# Recognition of ribosomal protein bS20 by a helical minibinder

A lone phenylalanine marked the binding site on small ribosomal subunit protein bS20 from the PVC group of bacteria. It was the only aromatic residue on a helical surface of small and aliphatic side chains, bordered by mostly positive charges. The structures and binding effects described here were predicted by computation, and none is an experimental finding.

Target sequence: MPTSNSAKKRLRTSLKRRAMNRAGKSRLKTSEAHLDDAIKSGNRDGVTSALSRCFSDLDKAAKKGTIHPNKADRKKSRLAARVARLVK

Starting binder, 93 residues: QETLRSLVREYFEKVLAADPSKEELRDIILEFAARFRRYARERSGKGRRREEREAARRFLQGLVVMLVEGRDNPEAFKRAKEELRRQYERWLQ

Predicted complex (target, then binder):
Amino acid sequence: MPTSNSAKKRLRTSLKRRAMNRAGKSRLKTSEAHLDDAIKSGNRDGVTSALSRCFSDLDKAAKKGTIHPNKADRKKSRLAARVARLVK
Amino acid sequence: QETLRSLVREYFEKVLAADPSKEELRDIILEFAARFRRYARERSGKGRRREEREAARRFLQGLVVMLVEGRDNPEAFKRAKEELRRQYERWLQ
């Protein structure tokens, strides 16, 4: 356990970062699950809203360093393609 | 000119000038998404790439809205198309 003010600060910063990353990853999982549900139900308006939420959460995660910005962009591209393929 | 701005301009013109069918729009979206993914894989440069990535992402999202909500609703198609025109007309000049 930390024994100095500097060590205590580093621990607090590390714990804050880990909590932020867990929250960000949980948010990404939740928004993608909502998109999956909208796709399965055929809810056209819900699909575009759920996709918008995924994009927003991916952008926030990239800004916070939870994921690399390039990974966020590739994921956004794949999700958009997945939605587009549903229209026949 | 291999920038995201030039990529968006190319597809903006395909969509707004050509008025594609839903099948054509779907294929346009798939092609744009693949090219956007390719740019996202490359570690390149500096400058305006963050702003251009955000603009390209929003453009892709707008195309999907146009496709999904407008596939059998002409008024929704028109609204999404005009929203894209409003958002990108000046940015692409």

The binder met this surface with its second and third helices. Helix 2 followed the target from Asp73 to Lys88, while helix 3 crossed target Thr48, Leu51, Ala80 and the phenylalanine, Phe55. Each candidate carried replacements in the binder and was compared with the best design so far, from which it was made.

## Helix 3 and the surroundings of target Phe55

The first candidate changed arginine 53 to lysine and glutamate 69 to lysine, toward opposite ends of helix 3. Of the two, the starting design and this variant, neither was predicted to be the better binder. Lys53 kept the salt bridge to target Asp73 and added a hydrogen bond to target Asn70. Lys69 turned a like-charge approach to target Asp45 into a salt bridge but gave up a hydrogen bond to target Thr48. Gains and losses may have cancelled, and the starting design was retained.

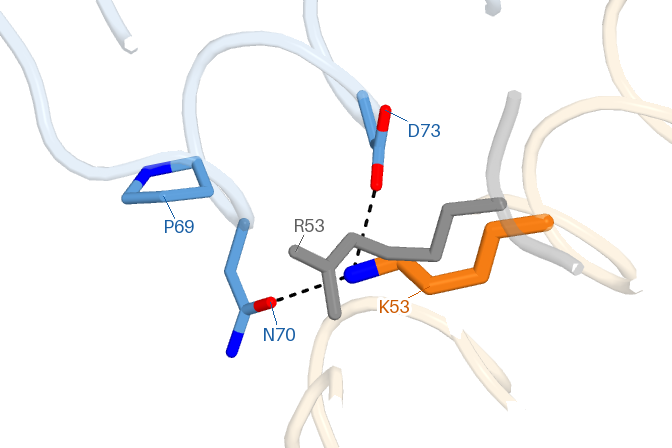
Arginine 53 to lysine, with the old side chain gray, the new one orange, and target Pro69, Asn70 and Asp73 blue. These views use one predicted model apiece and draw its polar contacts as dashes; the text goes by what most predictions agree on, which may be fewer bonds.

Phenylalanine 36 to tryptophan, in helix 2, was paired with glutamine 61 to leucine, in helix 3. This variant was predicted to be a stronger binder. The larger ring reached target Lys76 as well as Asp73. Leu61 lost glutamine's hydrogen bond to target Ser52, but still lay against target Ser52 and Phe55 and now reached Leu51. Broader nonpolar contact may have outweighed the loss of several polar links, although the two contributions were not separated. Both replacements were carried forward.

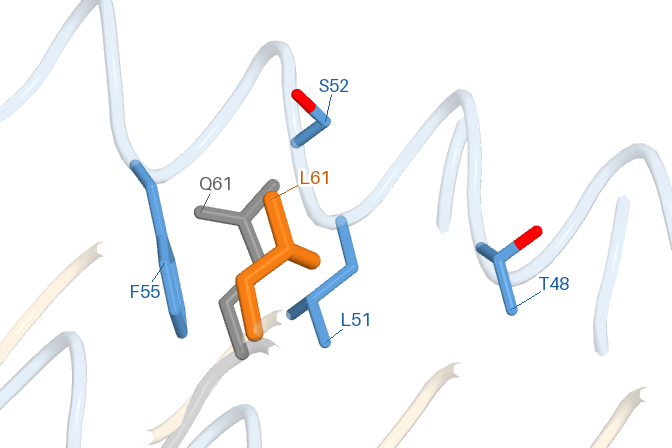
Glutamine 61 to leucine, with target Thr48, Leu51, Ser52 and Phe55.

With two loop replacements applied, arginine 41 to serine and arginine 71 to lysine, binding was expected to be maintained. Residue 41 only grazed target Arg74 in either form. Lys71 stayed against target Val87 and shed both the packing and the charge repulsion with target Arg44, plausibly an even trade. Neither was kept.

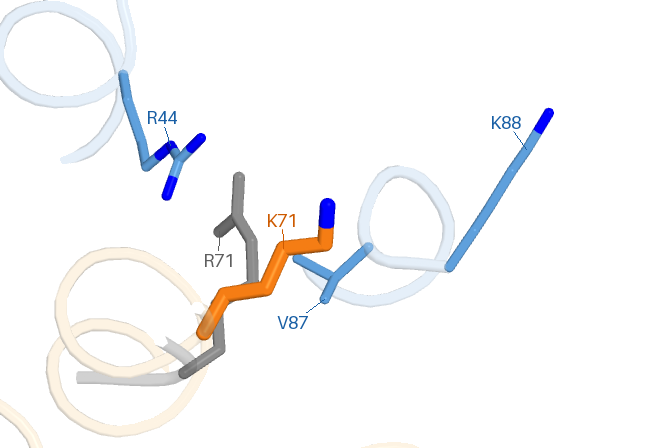
Arginine 71 to lysine, with target Arg44, Val87 and Lys88.

Given leucine 61 to alanine, valine 65 to glutamate and glutamate 69 to glutamine, all in helix 3, predicted binding dropped. Ala61 still touched target Phe55 but fell short of Leu51 and Ser52. Residues 65 and 69 both ceased to pack against target Thr48, although Gln69 hydrogen-bonded to target Asp45. Thinner packing along the helix was the likely cost, and the candidate was set aside.

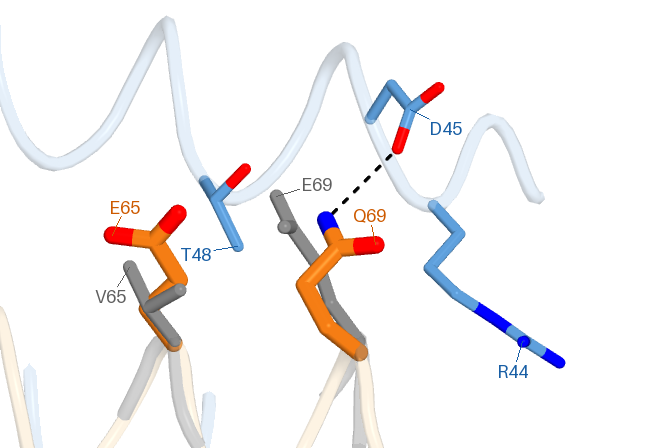
Glutamate 69 to glutamine and valine 65 to glutamate, with target Arg44, Asp45 and Thr48.

## The surface around target Ser77 and Ala80

The next candidate combined leucine 30 to methionine in helix 2, alanine 40 to lysine in the following loop, and leucine 60 to phenylalanine in helix 3. As a result, much predicted affinity was lost. Leu30 had covered target Ala81 and Arg85, Ala40 had met target Asn70, and Leu60 had rested on target Phe55 and Ala80. The variant could not be placed reliably on the target, so no new contacts were available to explain the loss. It was discarded.

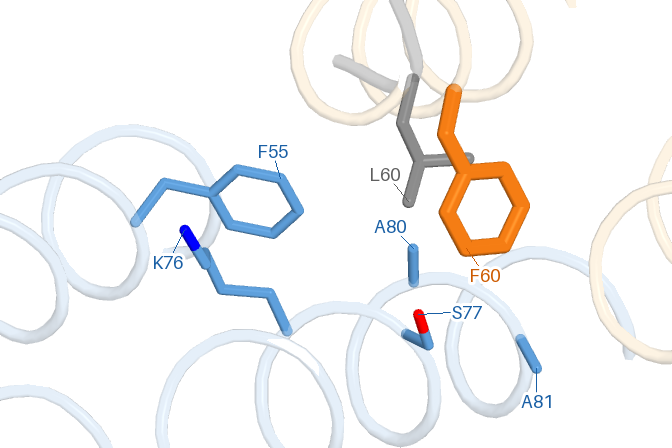
Leucine 60 to phenylalanine, with target Phe55, Lys76, Ser77, Ala80 and Ala81.

Tryptophan 36 to isoleucine, arginine 37 to methionine and leucine 61 to tryptophan were modelled together, and appeared to impair binding severely. Ile36 lost the ring's contacts with target Asp73 and Lys76, whereas Met37 kept arginine's packing partners. Trp61 extended to target Thr48, but binder Val64 and Val65 lost contact with target Leu51 and Thr48, respectively. A missing ring at 36, crowding at 61, or both could account for the result. None was retained.

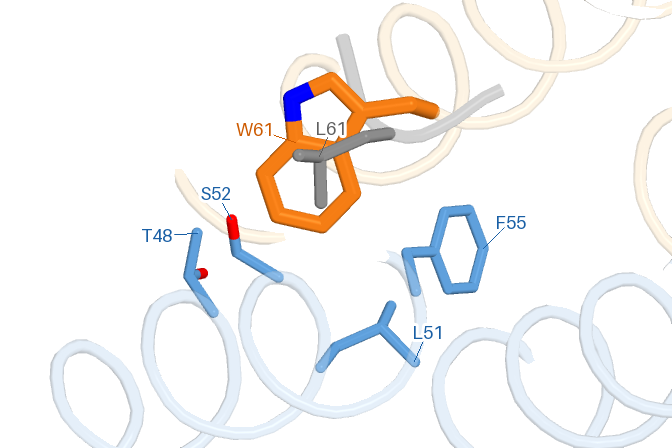
Leucine 61 to tryptophan, with target Thr48, Leu51, Ser52 and Phe55.

Leucine 60 to phenylalanine was then combined with arginine 71 to lysine. Between this variant and the best design so far, the latter was predicted to bind far better, and it stayed. Phe60 remained on target Ala80 but exchanged target Phe55 for Ser77, while Lys71 again touched only target Val87. Because Lys71 had been tolerated earlier, the phenylalanine was the probable cause. A rigid ring may need more room than these closely packed helices allowed.

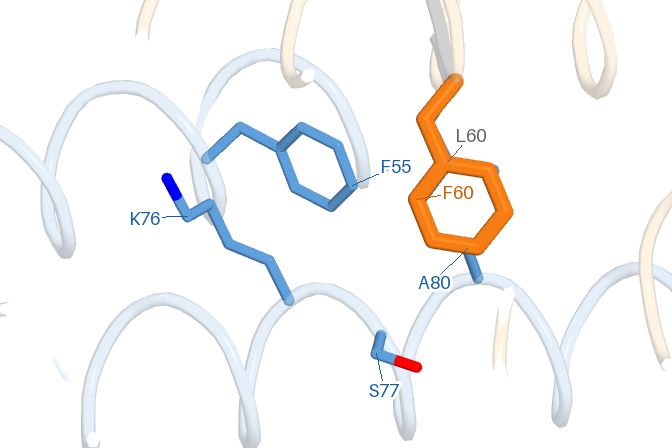
Leucine 60 to phenylalanine, with target Phe55, Lys76, Ser77 and Ala80.

## The charged borders

A variant with arginine 37 to phenylalanine, glutamate 69 to isoleucine and aspartate 72 to glutamate was computed to be a weaker binder. Phe37 lay against target Arg74 and Arg78 but lost Ser77, and Ile69 no longer held target Thr48. In the loop, Glu72 preserved the salt bridge to target Arg44. Two hydrophobic groups in polar surroundings may have been unfavorable, but neither was tested alone. The candidate was dropped.

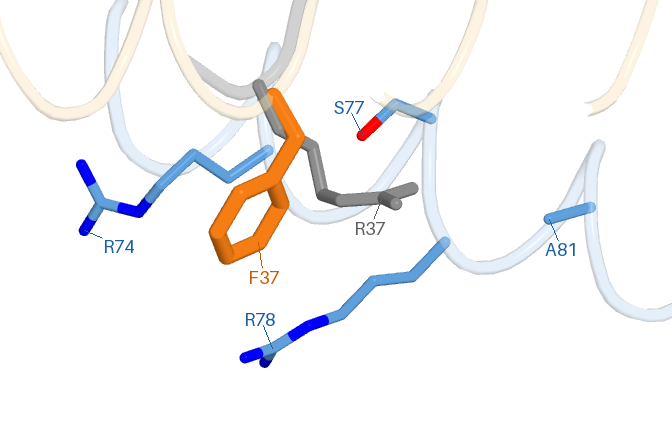
Arginine 37 to phenylalanine, with target Arg74, Ser77, Arg78 and Ala81.

With alanine 40 to arginine, arginine 57 to serine and arginine 71 to leucine applied, binding was expected to be enhanced. In helix 3, Ser57 gave up a salt bridge to target Asp59, but kept contact with target Phe55 and Lys76 and hydrogen-bonded to the lysine. Leu71 packed against target Arg44 without charge repulsion and bonded to it through the backbone. Arg40 lost alanine's hold on target Asn70 and found no lasting partner. Removing positive charges near basic target residues may have helped, though no replacement was isolated. All three were carried forward.

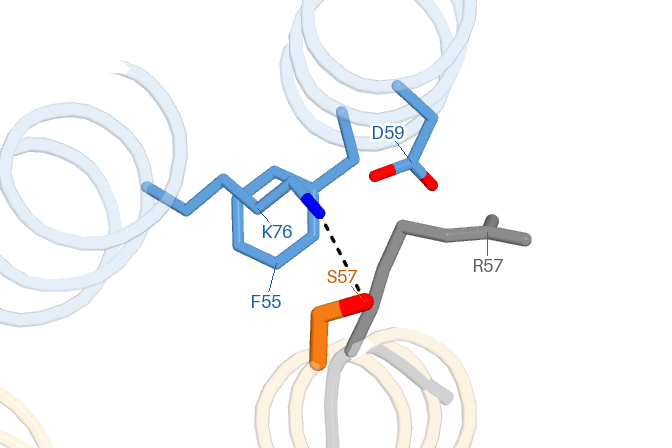
Arginine 57 to serine, with target Phe55, Asp59 and Lys76.

Given arginine 50 to lysine and leucine 71 to methionine, predicted binding stayed level. Arg50, in helix 3, had only brushed target Lys63, so lysine had little to lose. Met71 shifted from target Arg44 to Val87, while binder Asp72 recovered a salt bridge to that arginine, perhaps in compensation. Neither replacement was adopted.

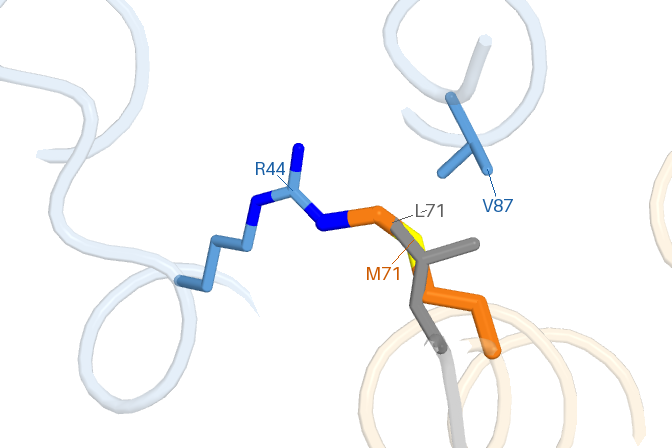
Leucine 71 to methionine, with target Arg44 and Val87.

## Along the target's C-terminal helix

Glutamate 23 to glycine and leucine 30 to phenylalanine, both in helix 2, accompanied leucine 61 to valine. The result was a large loss of predicted affinity. Gly23 removed only a marginal contact with target Lys88, but glycine can destabilize a helix. Phe30 added target Ala84 to leucine's partners, possibly crowding that surface, and the shorter Val61 lost target Leu51. Any of the three could have contributed, and none was kept.

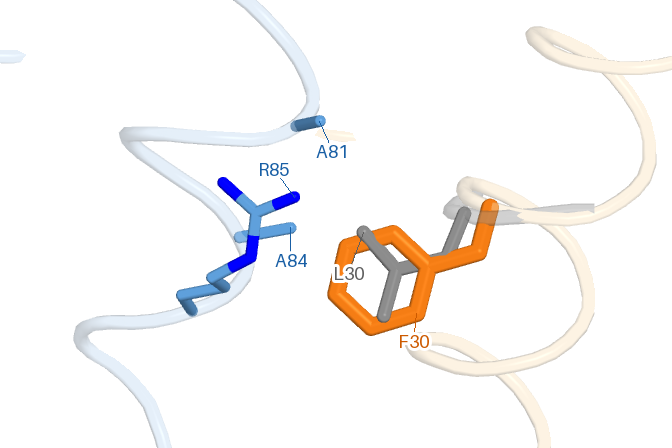
Leucine 30 to phenylalanine, with target Ala81, Ala84 and Arg85.

Modelled next were arginine 26 to tyrosine, in helix 2, and arginine 53 to glutamine, which appeared to leave binding unaffected. Tyr26 stayed on target Ala84 and traded a hydrogen bond to the backbone of target Val87 for packing against target Arg85 and Lys88. Gln53 lost the salt bridge to target Asp73, suggesting that this pairing was dispensable or compensated. The best design so far was unchanged.

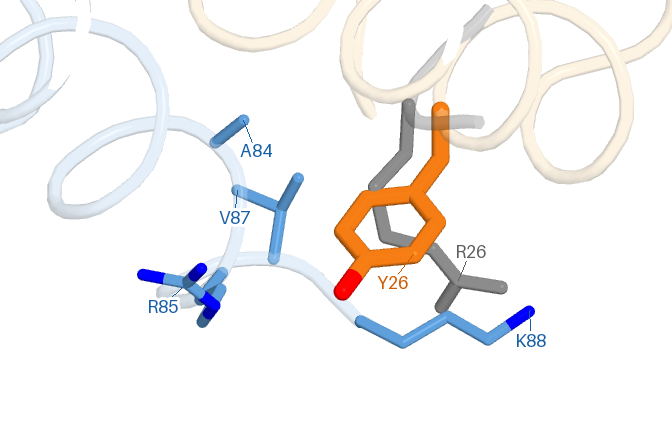
Arginine 26 to tyrosine, with target Ala84, Arg85, Val87 and Lys88.

Another candidate changed arginine 37 to isoleucine, arginine 53 to phenylalanine and glutamate 69 to arginine. Neither it nor the best design so far was predicted to bind better than the other. Ile37 lay against target Asp73, Arg74 and Ser77 without arginine's hydrogen bond to the serine. Phe53 and Arg69 scarcely reached their former partners, target Asp73 and Thr48. Such polar links may be worth little where water competes for them. The candidate was not adopted.

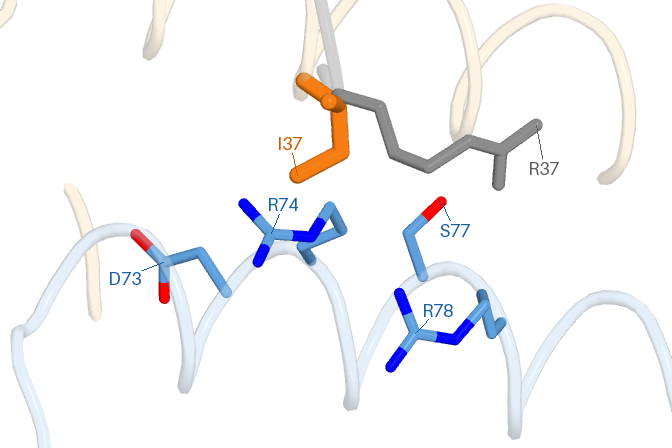
Arginine 37 to isoleucine, with target Asp73, Arg74, Ser77 and Arg78.

The variant carrying arginine 26 to tyrosine, arginine 50 to aspartate and valine 64 to tyrosine was predicted to be a much weaker binder. Tyr26 repeated its previously tolerated contacts and Asp50 remained peripheral, which pointed toward position 64 in helix 3. Valine had nestled among target Leu51, Ala80 and Val83. Tyrosine left target Ala80 and spread to Thr48 and Ala84, while binder Val65 lost its packing. The ring was probably too large, and the candidate was discarded.

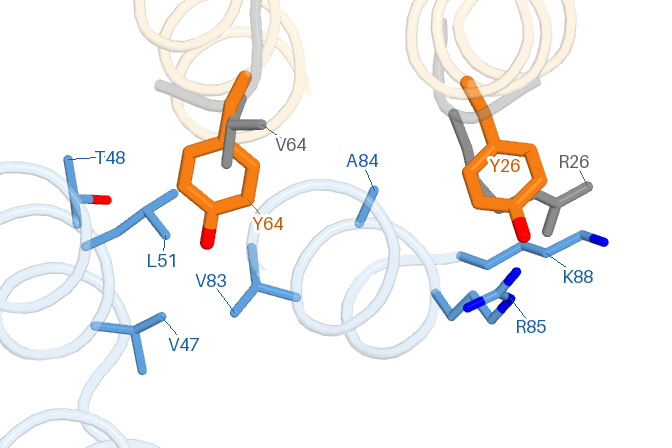
Valine 64 to tyrosine and arginine 26 to tyrosine, with target Thr48, Leu51, Val83, Ala84, Arg85 and Lys88.

## The outer surface and the flanks of the interface

With glutamine 1 to glycine, glutamate 13 to arginine and glutamate 51 to arginine applied, binding was expected to hold steady. These positions, at the N terminus and in helices 1 and 3, made no persistent target contact before or after, which presumably explained the indifference. None was carried forward.

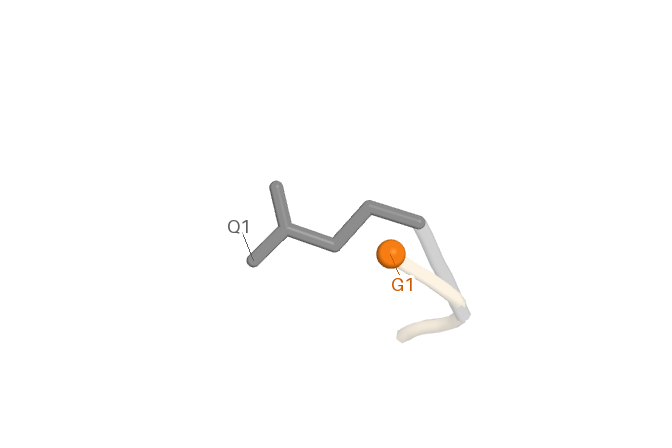
Glutamine 1 to glycine, with no target residue near enough to be drawn.

Given tryptophan 36 to phenylalanine and leucine 61 to glutamate, computed binding stayed level. Phe36 lost target Lys76, while Glu61 lost target Leu51 but hydrogen-bonded to Ser52 and still lay against Phe55. This nearly restored the starting contacts at both positions, and the contacts did not explain why the earlier gain was not reversed. Trp36 and Leu61 were retained.

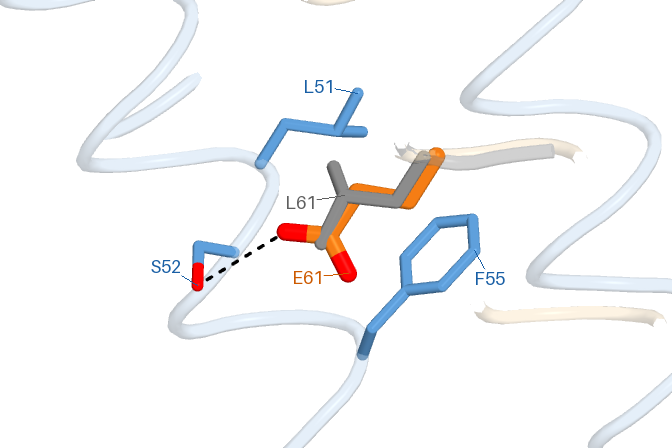
Leucine 61 to glutamate, with target Leu51, Ser52 and Phe55.

As a result of arginine 37 to leucine, valine 68 to glutamine and glutamate 69 to asparagine, predicted affinity was neither gained nor lost. Leu37 covered target Asp73, Arg74 and Ser77, as isoleucine had. Near the end of helix 3, Gln68 kept target Thr48 and exchanged Arg44 for Val83, while Asn69 only skimmed the threonine. Packing seemed to have been redistributed at little cost, and the replacements were not kept.

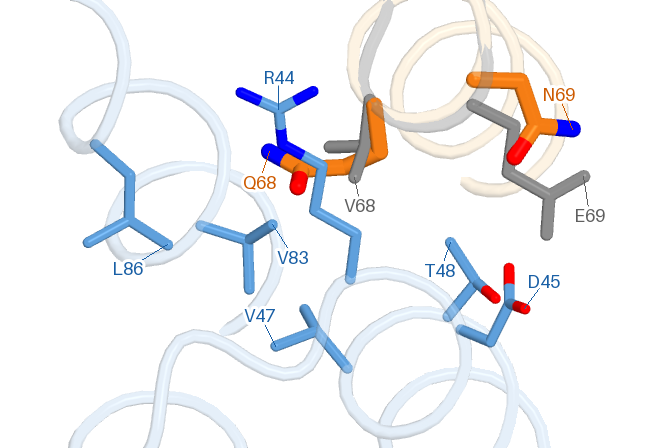
Valine 68 to glutamine and glutamate 69 to asparagine, with target Arg44, Asp45, Thr48 and Val83.

Serine 57 to histidine, leucine 61 to isoleucine and leucine 71 to phenylalanine, modelled together, appeared to impair binding. His57 preserved serine's contacts and added target Asp73. Ile61, however, lost target Ser52, Phe71 let go of target Arg44, and binder Val64 slipped off target Ala80. Side-chain shape may have mattered even where hydrophobic character was conserved. The candidate was set aside.

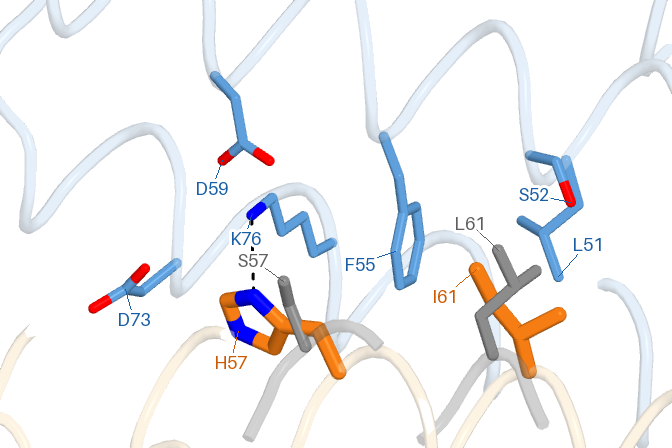
Serine 57 to histidine and leucine 61 to isoleucine, with target Leu51, Ser52, Phe55, Asp73 and Lys76.

Arginine 37 to valine was paired with arginine 41 to glutamate. Of this variant and the best design so far, neither was the better binder in the predictions. Val37 made only glancing contacts where arginine had engaged target Arg74 and Ser77. Residue 41, previously unpaired, gained a salt bridge to target Arg74, which may have offset the lost packing. Neither replacement was adopted.

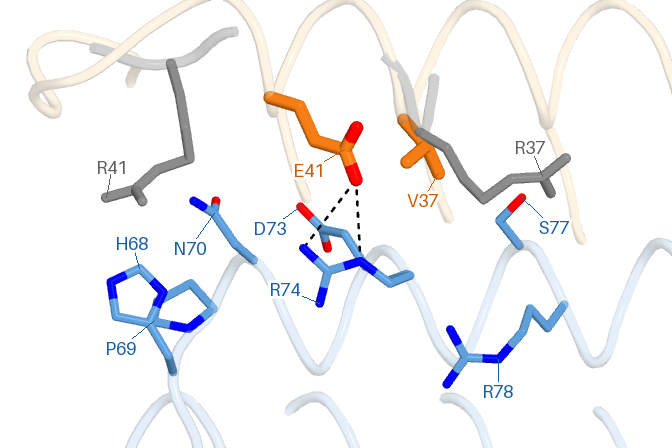
Arginine 37 to valine and arginine 41 to glutamate, with target Asn70, Asp73, Arg74, Ser77 and Arg78.

## The interface as a whole

The best design overall carried phenylalanine 36 to tryptophan, alanine 40 to arginine, arginine 57 to serine, glutamine 61 to leucine and arginine 71 to leucine. It was predicted to bind better than the starting design, with a confidently modelled interface.

Final binder sequence: QETLRSLVREYFEKVLAADPSKEELRDIILEFAARWRRYRRERSGKGRRREEREAASRFLLGLVVMLVEGLDNPEAFKRAKEELRRQYERWLQ

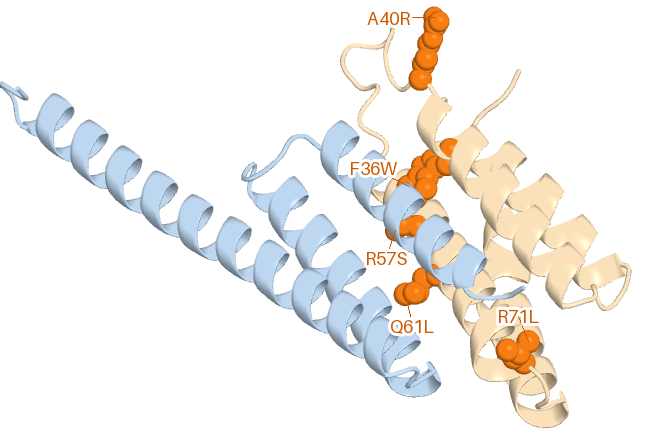
The final complex, with the target pale blue, the binder pale orange and the side chains that differ from the start as orange spheres.

At the center, the predictions favored modest aliphatic side chains on the binder: Leu30 over target Ala81, Leu60 over target Ala80, and Val64 among target Leu51, Ala80 and Val83. Every candidate with an aromatic ring at one of these positions fared far worse, although each also carried other replacements.

Beside target Phe55, the predictions favored leucine at binder position 61 and tolerated glutamate, whereas alanine, valine, isoleucine and tryptophan appeared only in poorer candidates. At binder position 36, against target Asp73, they favored keeping an aromatic ring.

At the borders, the favored combination placed uncharged binder residues near basic target residues, with Ser57 at target Lys76 and Leu71 at target Arg44. Binder positions 37, 53 and 69 accepted varied chemistry, and candidates with new salt bridges from positions 41 or 69 brought no predicted gain. Overall, the predictions favored a close fit without excess bulk over additional charge pairs.